# Side-chain changes in a nanobody designed against a cupin domain protein

The target was a cupin domain-containing protein from a Chloroflexota bacterium.

Target sequence: MNEGPRRSSWNDLKTESLLGGTVKRRYVYGKNAMVAQIWLTKGAEVAEHVHEAEQITQVFTGALRLIFRTTGQTHDVRACEVIVIPPNVPHAAVALEDTYESDTFSPRRDDWINGTDAYLRTPKR

Starting nanobody, numbered sequentially along the chain: QVQLVQSGGGLVQAGGSLRLSCAASVRISSLANMGWYRQAPGKQRELVADIYPGGNTYYADSGKGRFTISRDNAKNTVYLQMNRLKPEDTAVYYCHAYWGVREEDQAWGQGTQVTVSS

Predicted starting complex, target first:
């Protein structure tokens, strides 16, 4: 792993297709942080999951419903809105529209890097 | 239909331990979020612990440090080890499985009474 600065273009990064093509992502990471670009088709469902990483989700177009079963709350995050999901807070998501959003994580998502992110690999239903 | 069959539970003295088991009727333990809720008389059902397909866990503050959730995927079974039990842990404990965002994407066990005496 390079210890100096690494410049990349989003256009050159691999876009992964997940959950039967309803979710696409690409990401870049350093030692302590990760940023991702994510596209969801209307109706896409991301099953409830939990991770150590604090997550900041900002929606650029569309709308993303975040579901927090531990508190019984939902939050609809729309274009130009942002939500902070604290570490270790379980959450699920539903795209209310075709959605383009970014997730920032700290620490980085090692399950994404290592391919052990099972909740994104097999579509439910 | 997914059935969740619970075992374990019962009466125990404060400071004691119990292990709850929950077996699924079909192979979903590797694909589903599974966990335990509890409900004391007159109170709302509350989450105790969850285990997720990747092995990550969540513990509510009430049992953190005392309760351990684990999964045996070969047996389609989830366990809740409860140590250093307190009278306030007295409740009916329900196994829960959840594999999607819709209400029909979940199943509940029949419930088992845990009673912790002083």
């Amino acid at each position: 792993m390079n210890e100096g600065p690494r410049r990349s273009s989003w256009n050159d990064l691999k876009t992964e297709s997940l959950l039967g093509g309803t979710v696409k992502r690409r990401y870049v990471y350093g030692k302590n942080a990760m940023v991702a670009q994510i596209w969801l088709t209307k109706g896409a469902e991301v099953a409830e999951h939990v991770h150590e990483a604090e997550q900041i989700t900002q929606v650029f177009t569309g709308a993303l419903r975040l579901i927090f079963r531990t508190t019984g709350q939902t939050h609809d995050v729309r274009a130009c809105e942002v939500i902070v999901i604290p570490p270790n807070v379980p959450h699920a998501a539903v795209a209310l529209e075709d959605t383009y959003e970014s997730d920032t994580f700290s620490p980085r998502r090692d399950d994404w890097i290592n391919g052990t992110d099972a909740y994104l690999r097999t579509p439910k239903r | 239909q997914v059935q969740l069959v619970q075992s374990g539970g019962g009466l125990v003295q404060a400071g004691g331990s119990l292990r709850l088991s929950c077996a699924a009727s079909v192979r979903i333990s590797s694909l589903a979020n599974m966990g335990w809720y509890r409900q004391a008389p007159g109170k709302q059902r509350e989450l105790v612990a969850d285990i997720y397909p990747g092995g990550n866990t969540y513990y509510a503050d009430s049992g953190k440090g005392r309760f351990t959730i684990s999964r045996d995927n070969a047996k389609n079974t989830v366990y809740l080890q409860m140590n250093r039990l307190k009278p306030e842990d007295t409740a009916v404990y329900y196994c829960h499985a959840y594999w999607g965002v819709r209400e029909e994407d979940q199943a509940w066990g029949q419930g088992t009474q845990v009673t912790v005496s002083s």

All structures and binding effects reported here were predicted by computation, not measured in a laboratory.

## Trial 1. Position 50

Binder aspartate 50, in CDR2, was changed to threonine. The aspartate lay close to the like-charged target Glu48. Following this change, the complex showed greatly improved predicted binding, and the variant became the running best. Thr50 only grazed target Glu48 and Arg69, so the gain probably came from relieving repulsion between the acids.

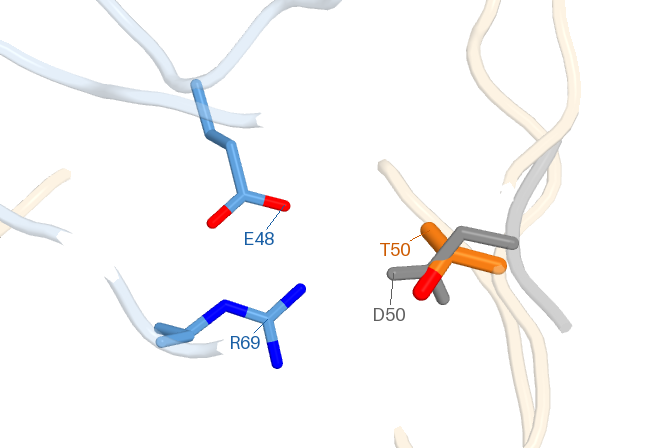
Aspartate 50 to threonine, with the old side chain in gray, the new one in orange, and target Glu48 and Arg69 in blue. Each close-up shows one of several predicted models, with close polar atoms joined by dashes; the description keeps to bonds found in a majority of the models.

## Trial 2. Position 58

Binder tyrosine 58, a CDR2 residue resting against target Thr70 and Pro90, was changed to arginine. Predicted binding came out much weaker than for the running best. Arg58 kept only the Pro90 contact, and binder Tyr52 lost its hydrogen bond to target Glu48. A flexible, charged chain probably covered this patch less well than a flat ring.

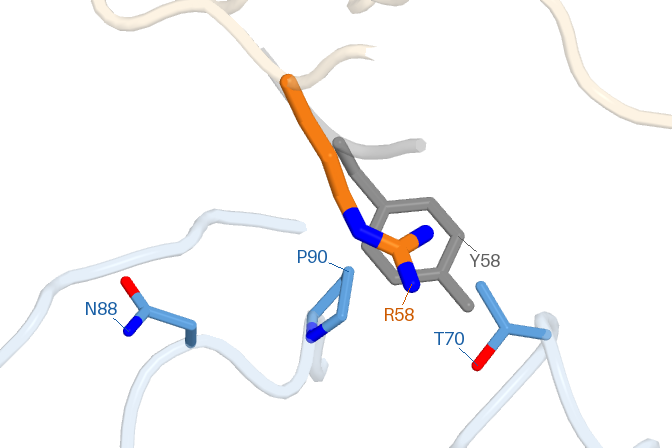
Tyrosine 58 to arginine, with target Thr70, Asn88 and Pro90.

## Trial 3. Positions 50 and 58

Binder threonine 50, lightly touching target Glu48 and Arg69, was changed to alanine, and tyrosine 58, against target Thr70 and Pro90, to arginine. The variant was predicted to bind much worse and could not be placed reliably on the target. Arg58 had already been damaging alone, so the alanine's effect remained unknown.

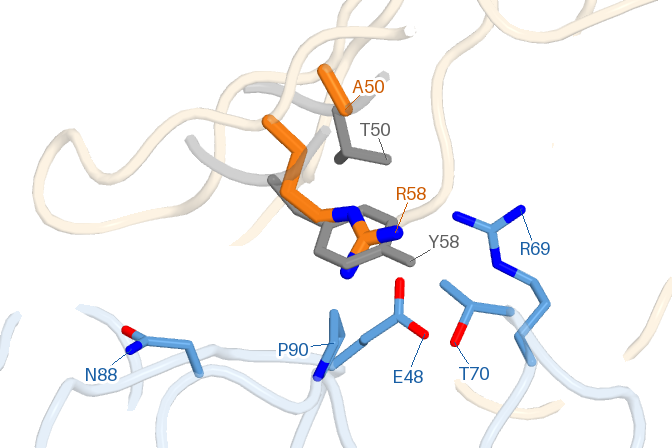
Threonine 50 to alanine and tyrosine 58 to arginine, with target Glu48, Arg69, Thr70, Asn88 and Pro90.

## Trial 4. Position 52

Binder tyrosine 52, in CDR2, was changed to tryptophan. The tyrosine hydrogen-bonded to target Glu48 and lay along Glu48, His49, Val50 and Pro90. Modelled binding was far worse than that of the running best. Trp52 bonded to the Glu48 backbone instead and lost His49, while binder Tyr58 lost target Pro90. The bulkier ring probably fitted poorly and disturbed its neighbor.

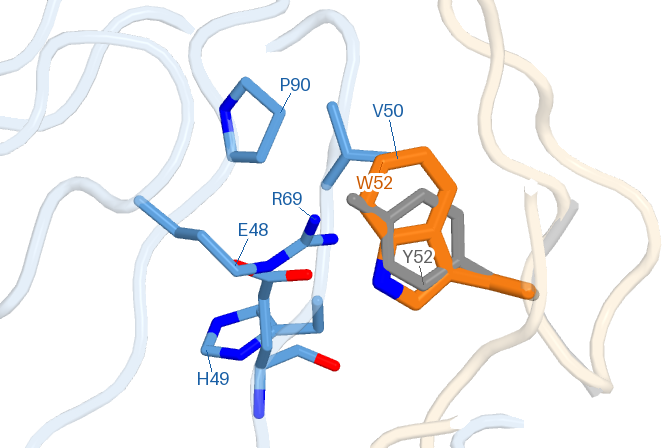
Tyrosine 52 to tryptophan, with target Glu48, His49, Val50 and Pro90.

## Trial 5. Positions 33 and 102

Binder asparagine 33, in CDR1, was changed to aspartate, and arginine 102, in CDR3, to serine. Asn33 hydrogen-bonded to the backbone of target Glu48, while Arg102 formed a salt bridge with target Glu45 and lay against the like-charged Arg125. The predicted effect was a large decrease in binding, with no dependable bound arrangement. A new acid near Glu48, removal of the salt bridge, or both could have been responsible.

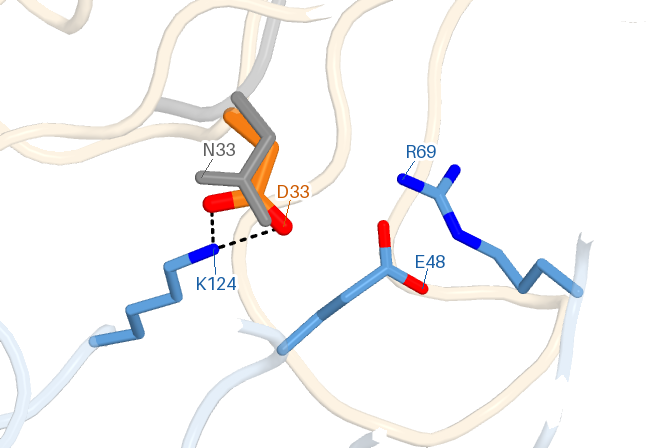
Asparagine 33 to aspartate, with target Glu48, Arg69 and Lys124.

## Trial 6. Position 102

Binder arginine 102, paired with target Glu45 and lying against Arg125, was changed to histidine. Carrying this change, the binder was impaired in predicted binding relative to the running best. His102 made only a hydrogen bond to Glu45, and binder Asp105 lost its salt bridge to Arg125. The shorter, largely neutral side chain was probably a weaker partner for the glutamate.

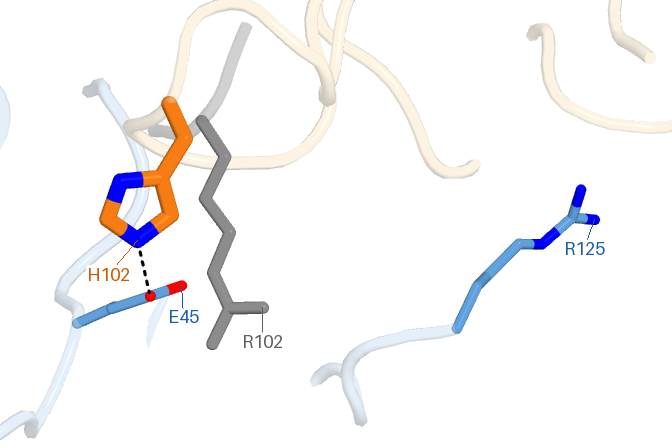
Arginine 102 to histidine, with target Glu45 and Arg125.

## Trial 7. Positions 29 and 58

Binder serine 29, a CDR1 residue without stable target contact, was changed to threonine, and tyrosine 58, against target Thr70 and Pro90, to tryptophan. Following these changes, the complex showed improved predicted binding, and both were carried forward.

Trp58 kept the tyrosine's contacts, reached target Val50 and hydrogen-bonded to the backbone of target Asn88. Binder Asn33 switched its hydrogen bond to target Arg69, against which framework residues Tyr37 and Leu47 now settled. Thr29 still made no lasting contact, making the broader ring the likelier cause, although neither change was tested alone.

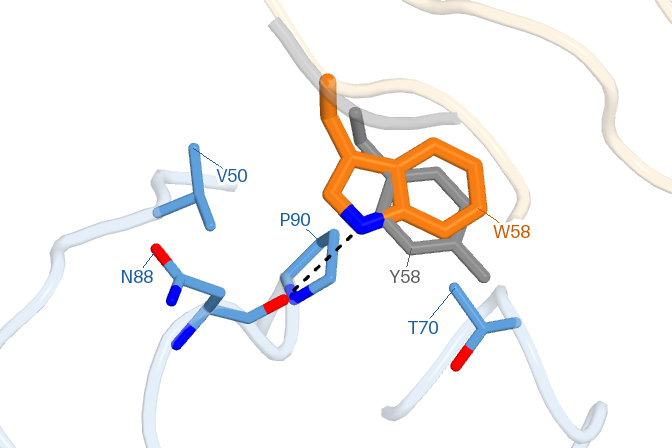
Tyrosine 58 to tryptophan, with target Val50, Thr70, Asn88 and Pro90.

## Trial 8. Position 52

Binder tyrosine 52, hydrogen-bonded to target Glu48 and lying along Glu48, His49 and Val50, was changed to histidine. Predicted binding came out much weaker than for the running best. His52 kept the same partners, but binder Asn33 and Tyr37 lost their contacts with target Arg69. The smaller ring may have supported the interface less well, though its own contacts did not explain the drop.

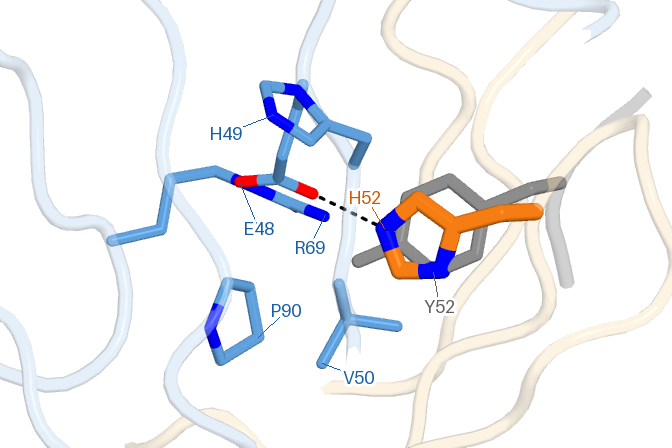
Tyrosine 52 to histidine, with target Glu48, His49 and Val50.

## Trial 9. Positions 52 and 56

Binder tyrosine 52, hydrogen-bonded to target Glu48, was changed to phenylalanine, and asparagine 56, a CDR2 residue grazing target Val50, to aspartate. The variant was predicted to bind much worse. Phe52 still lay along target Glu48, His49 and Val50 and reached Pro90, but had no hydroxyl for the hydrogen bond. Asp56 remained peripheral. The missing hydroxyl was a plausible cause, but could not be separated from the added negative charge.

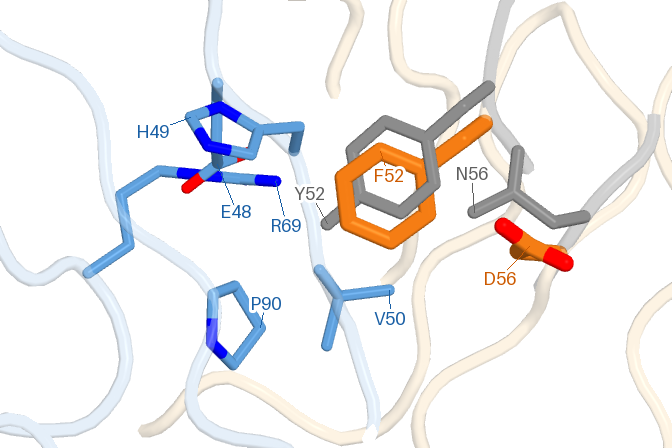
Tyrosine 52 to phenylalanine and asparagine 56 to aspartate, with target Glu48, His49, Val50 and Pro90.

## Trial 10. Positions 50 and 98

Binder threonine 50, by then hydrogen-bonded to target Arg69, and tyrosine 98, a CDR3 residue resting on the same arginine, were both changed to aspartate. Computed binding was far worse than that of the running best, and no reliable complex emerged. Repulsion from target Glu48 may have outweighed any attraction to Arg69.

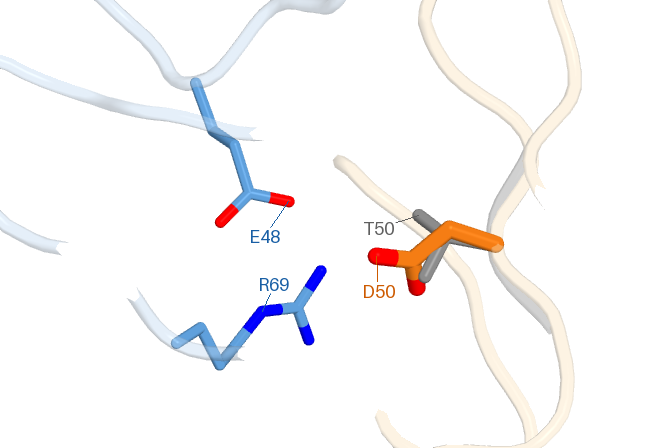
Threonine 50 to aspartate, overlaid on the earlier design's pose, with target Glu48 and Arg69.

## Trial 11. Position 52

Binder tyrosine 52, which bonded to target Glu48 and covered His49 and Val50, was changed to lysine. The predicted effect was a large decrease in binding, and the binder's placement became uncertain. Although lysine could in principle pair with Glu48, the site appeared to need the shape and hydroxyl of tyrosine together.

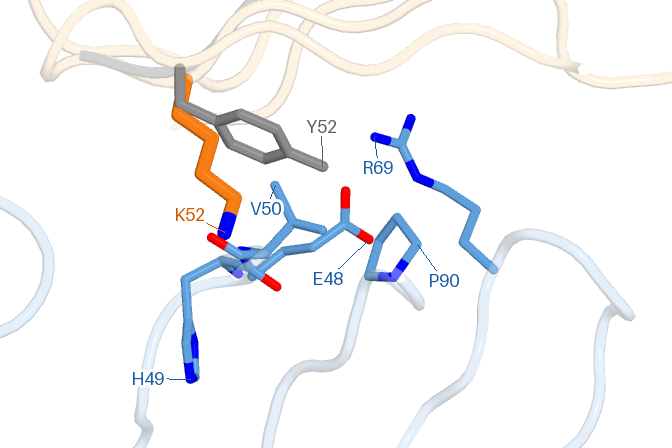
Tyrosine 52 to lysine, overlaid on the earlier design's pose, with target Glu48, His49 and Val50.

## Trial 12. Position 53

Binder proline 53, a CDR2 residue with no consistent target contact, was changed to isoleucine. Carrying this change, the binder was improved in predicted binding and became the running best.

Ile53 rested on target Ala118 and Tyr119, in a helix, and on Thr122 in the following loop. Binder Val26, Ser30 and Trp99 also engaged target Arg125, while binder Trp58 lost target Val50 and Asn88. The branched, nonpolar side chain probably helped by burying a previously unused surface.

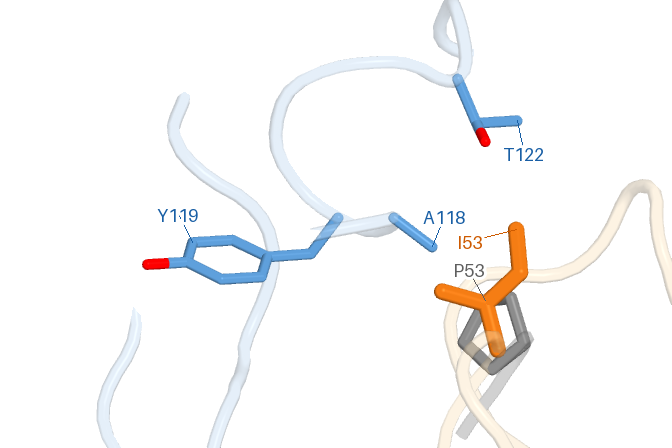
Proline 53 to isoleucine, with target Ala118, Tyr119 and Thr122.

## Trial 13. Position 57

Binder threonine 57, in CDR2 and only just touching target Val50, was changed to lysine. Following this change, the complex showed essentially unchanged predicted binding, and threonine was retained. Lys57 was equally peripheral, which probably left its charge without a partner.

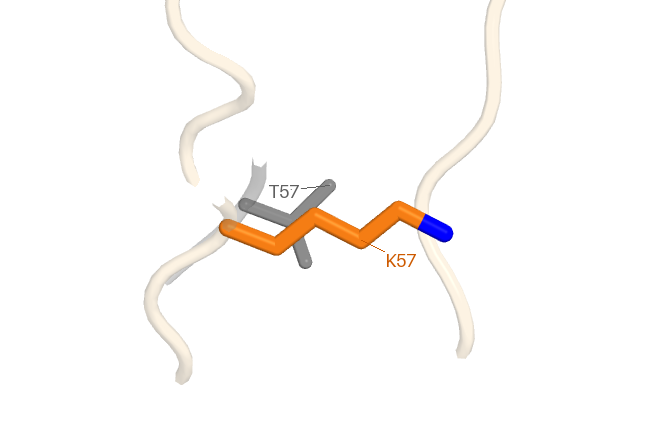
Threonine 57 to lysine, with no target residue near enough to be drawn.

## Trial 14. Position 98

Binder tyrosine 98, resting on target Arg69, was changed to glutamine. Predicted binding came out about equal to that of the running best, which was kept. Gln98 also lay against Arg69, suggesting that a long, neutral side chain could stand in for the ring.

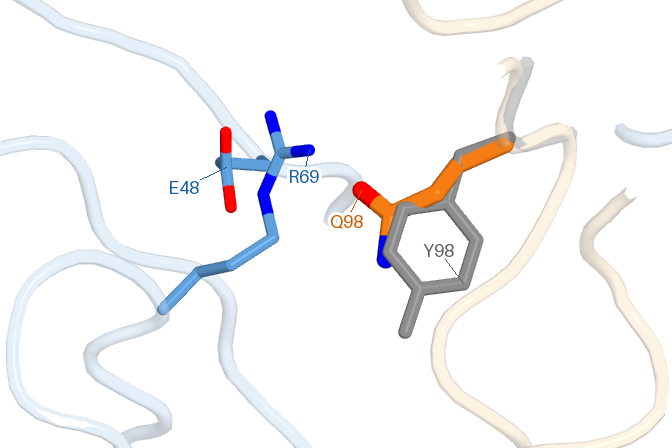
Tyrosine 98 to glutamine, with target Glu48 and Arg69.

## Trial 15. Position 57

Binder threonine 57, grazing target Val50, was changed to isoleucine. The variant was predicted to bind about as well and was not adopted. Ile57 gained no contact. With charged and nonpolar replacements both tolerated, this side chain appeared to contribute little.

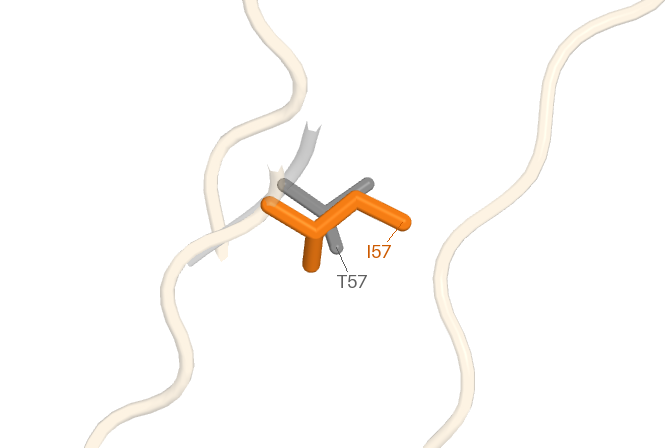
Threonine 57 to isoleucine, with no target residue near enough to be drawn.

## Trial 16. Position 50

Binder threonine 50, hydrogen-bonded to target Arg69, was changed back to aspartate. Modelled binding was worse than that of the running best. Asp50 formed a salt bridge with Arg69 but again sat near target Glu48. Binder Tyr52 lost its hydrogen bond to Glu48, and binder His96 its bond to Arg69. The salt bridge apparently did not offset the repulsion and the disturbed bonds.

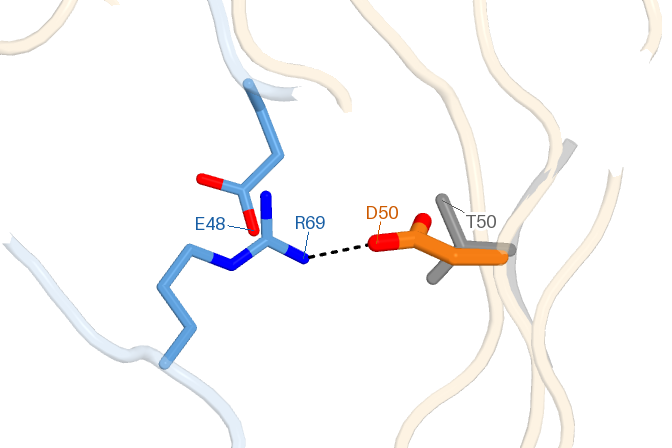
Threonine 50 to aspartate, with target Glu48 and Arg69.

## Trial 17. Position 26

Binder valine 26, a CDR1 residue lying against target Arg125, was changed to glutamate. The predicted effect was a decrease in binding. Glu26 formed a salt bridge with Arg125, but binder Ser30, Asn33 and Ile53 lost contacts with target Arg125, Arg69 and Ala118, respectively. The new ion pair, probably exposed to solvent, may have been worth less than the contacts it displaced.

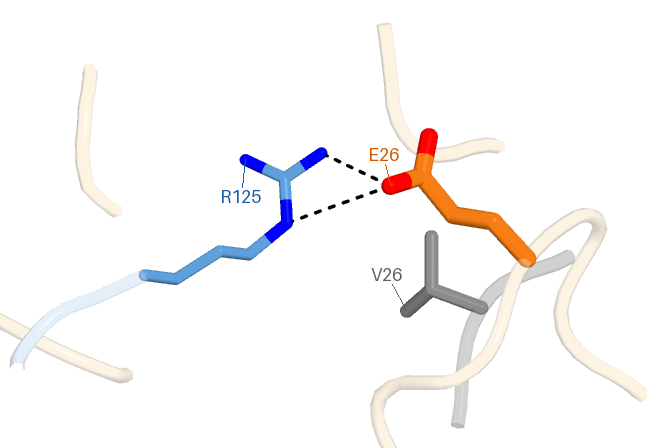
Valine 26 to glutamate, with target Arg125.

## Trial 18. Position 98

Binder tyrosine 98, against target Arg69, was changed to aspartate. Carrying this change, the binder was severely impaired in predicted binding relative to the running best. Asp98 no longer rested on Arg69 and lay near target Glu48, while binder Asn33 lost Arg69 and binder Val26 and Ser30 lost target Arg125. Because glutamine had been tolerated, the acid's charge and short reach were likelier causes than loss of the ring.

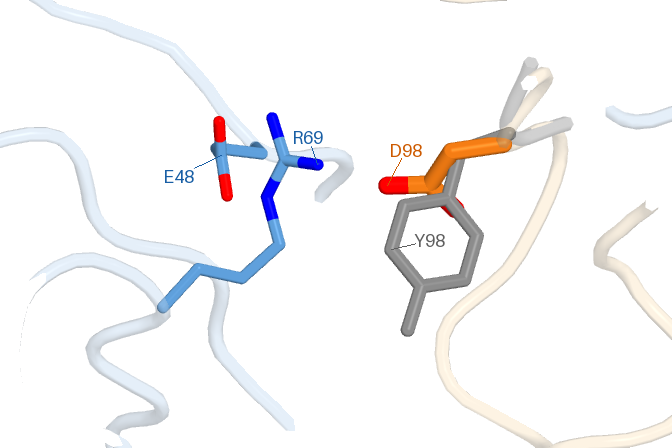
Tyrosine 98 to aspartate, with target Glu48 and Arg69.

## Final design and preferences of the target

The best design came from trial 12 and combined serine 29 to threonine, aspartate 50 to threonine, proline 53 to isoleucine and tyrosine 58 to tryptophan. It was predicted to bind far better than the starting nanobody, with a confidently modelled interface.

Final sequence: QVQLVQSGGGLVQAGGSLRLSCAASVRITSLANMGWYRQAPGKQRELVATIYIGGNTWYADSGKGRFTISRDNAKNTVYLQMNRLKPEDTAVYYCHAYWGVREEDQAWGQGTQVTVSS

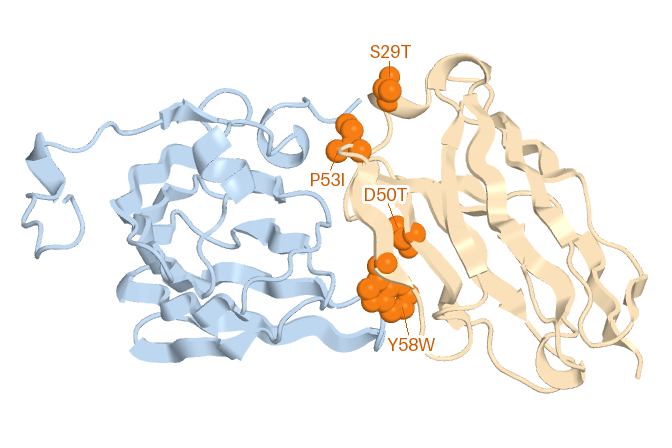
The final complex, with the target in pale blue, the binder in pale orange and side chains that differ from the start as orange spheres.

The predictions favored neutral partners around target Glu48 and Arg69. In the final design, binder Asn33, Tyr37, Thr50 and His96 hydrogen-bonded to Arg69, while Leu47 and Tyr98 lay against it. Glutamine served about as well as tyrosine at position 98.

CDR2 carried the main shape requirements. The predictions favored tyrosine at binder position 52 for target Glu48, His49 and Val50, a branched nonpolar residue at 53 for target Ala118, Tyr119 and Thr122, and a broad aromatic ring at 58 for target Thr70 and Pro90. Position 57 was permissive. Arginine was preferred to histidine at 102, although its early salt bridge to target Glu45 was not among the final contacts.

The predictions argued against replacing binder Tyr52, putting arginine at 58, or placing acids at 50 or 98 beside target Glu48. They also disfavored trading established contacts for a salt bridge, as glutamate at binder position 26 did with target Arg125.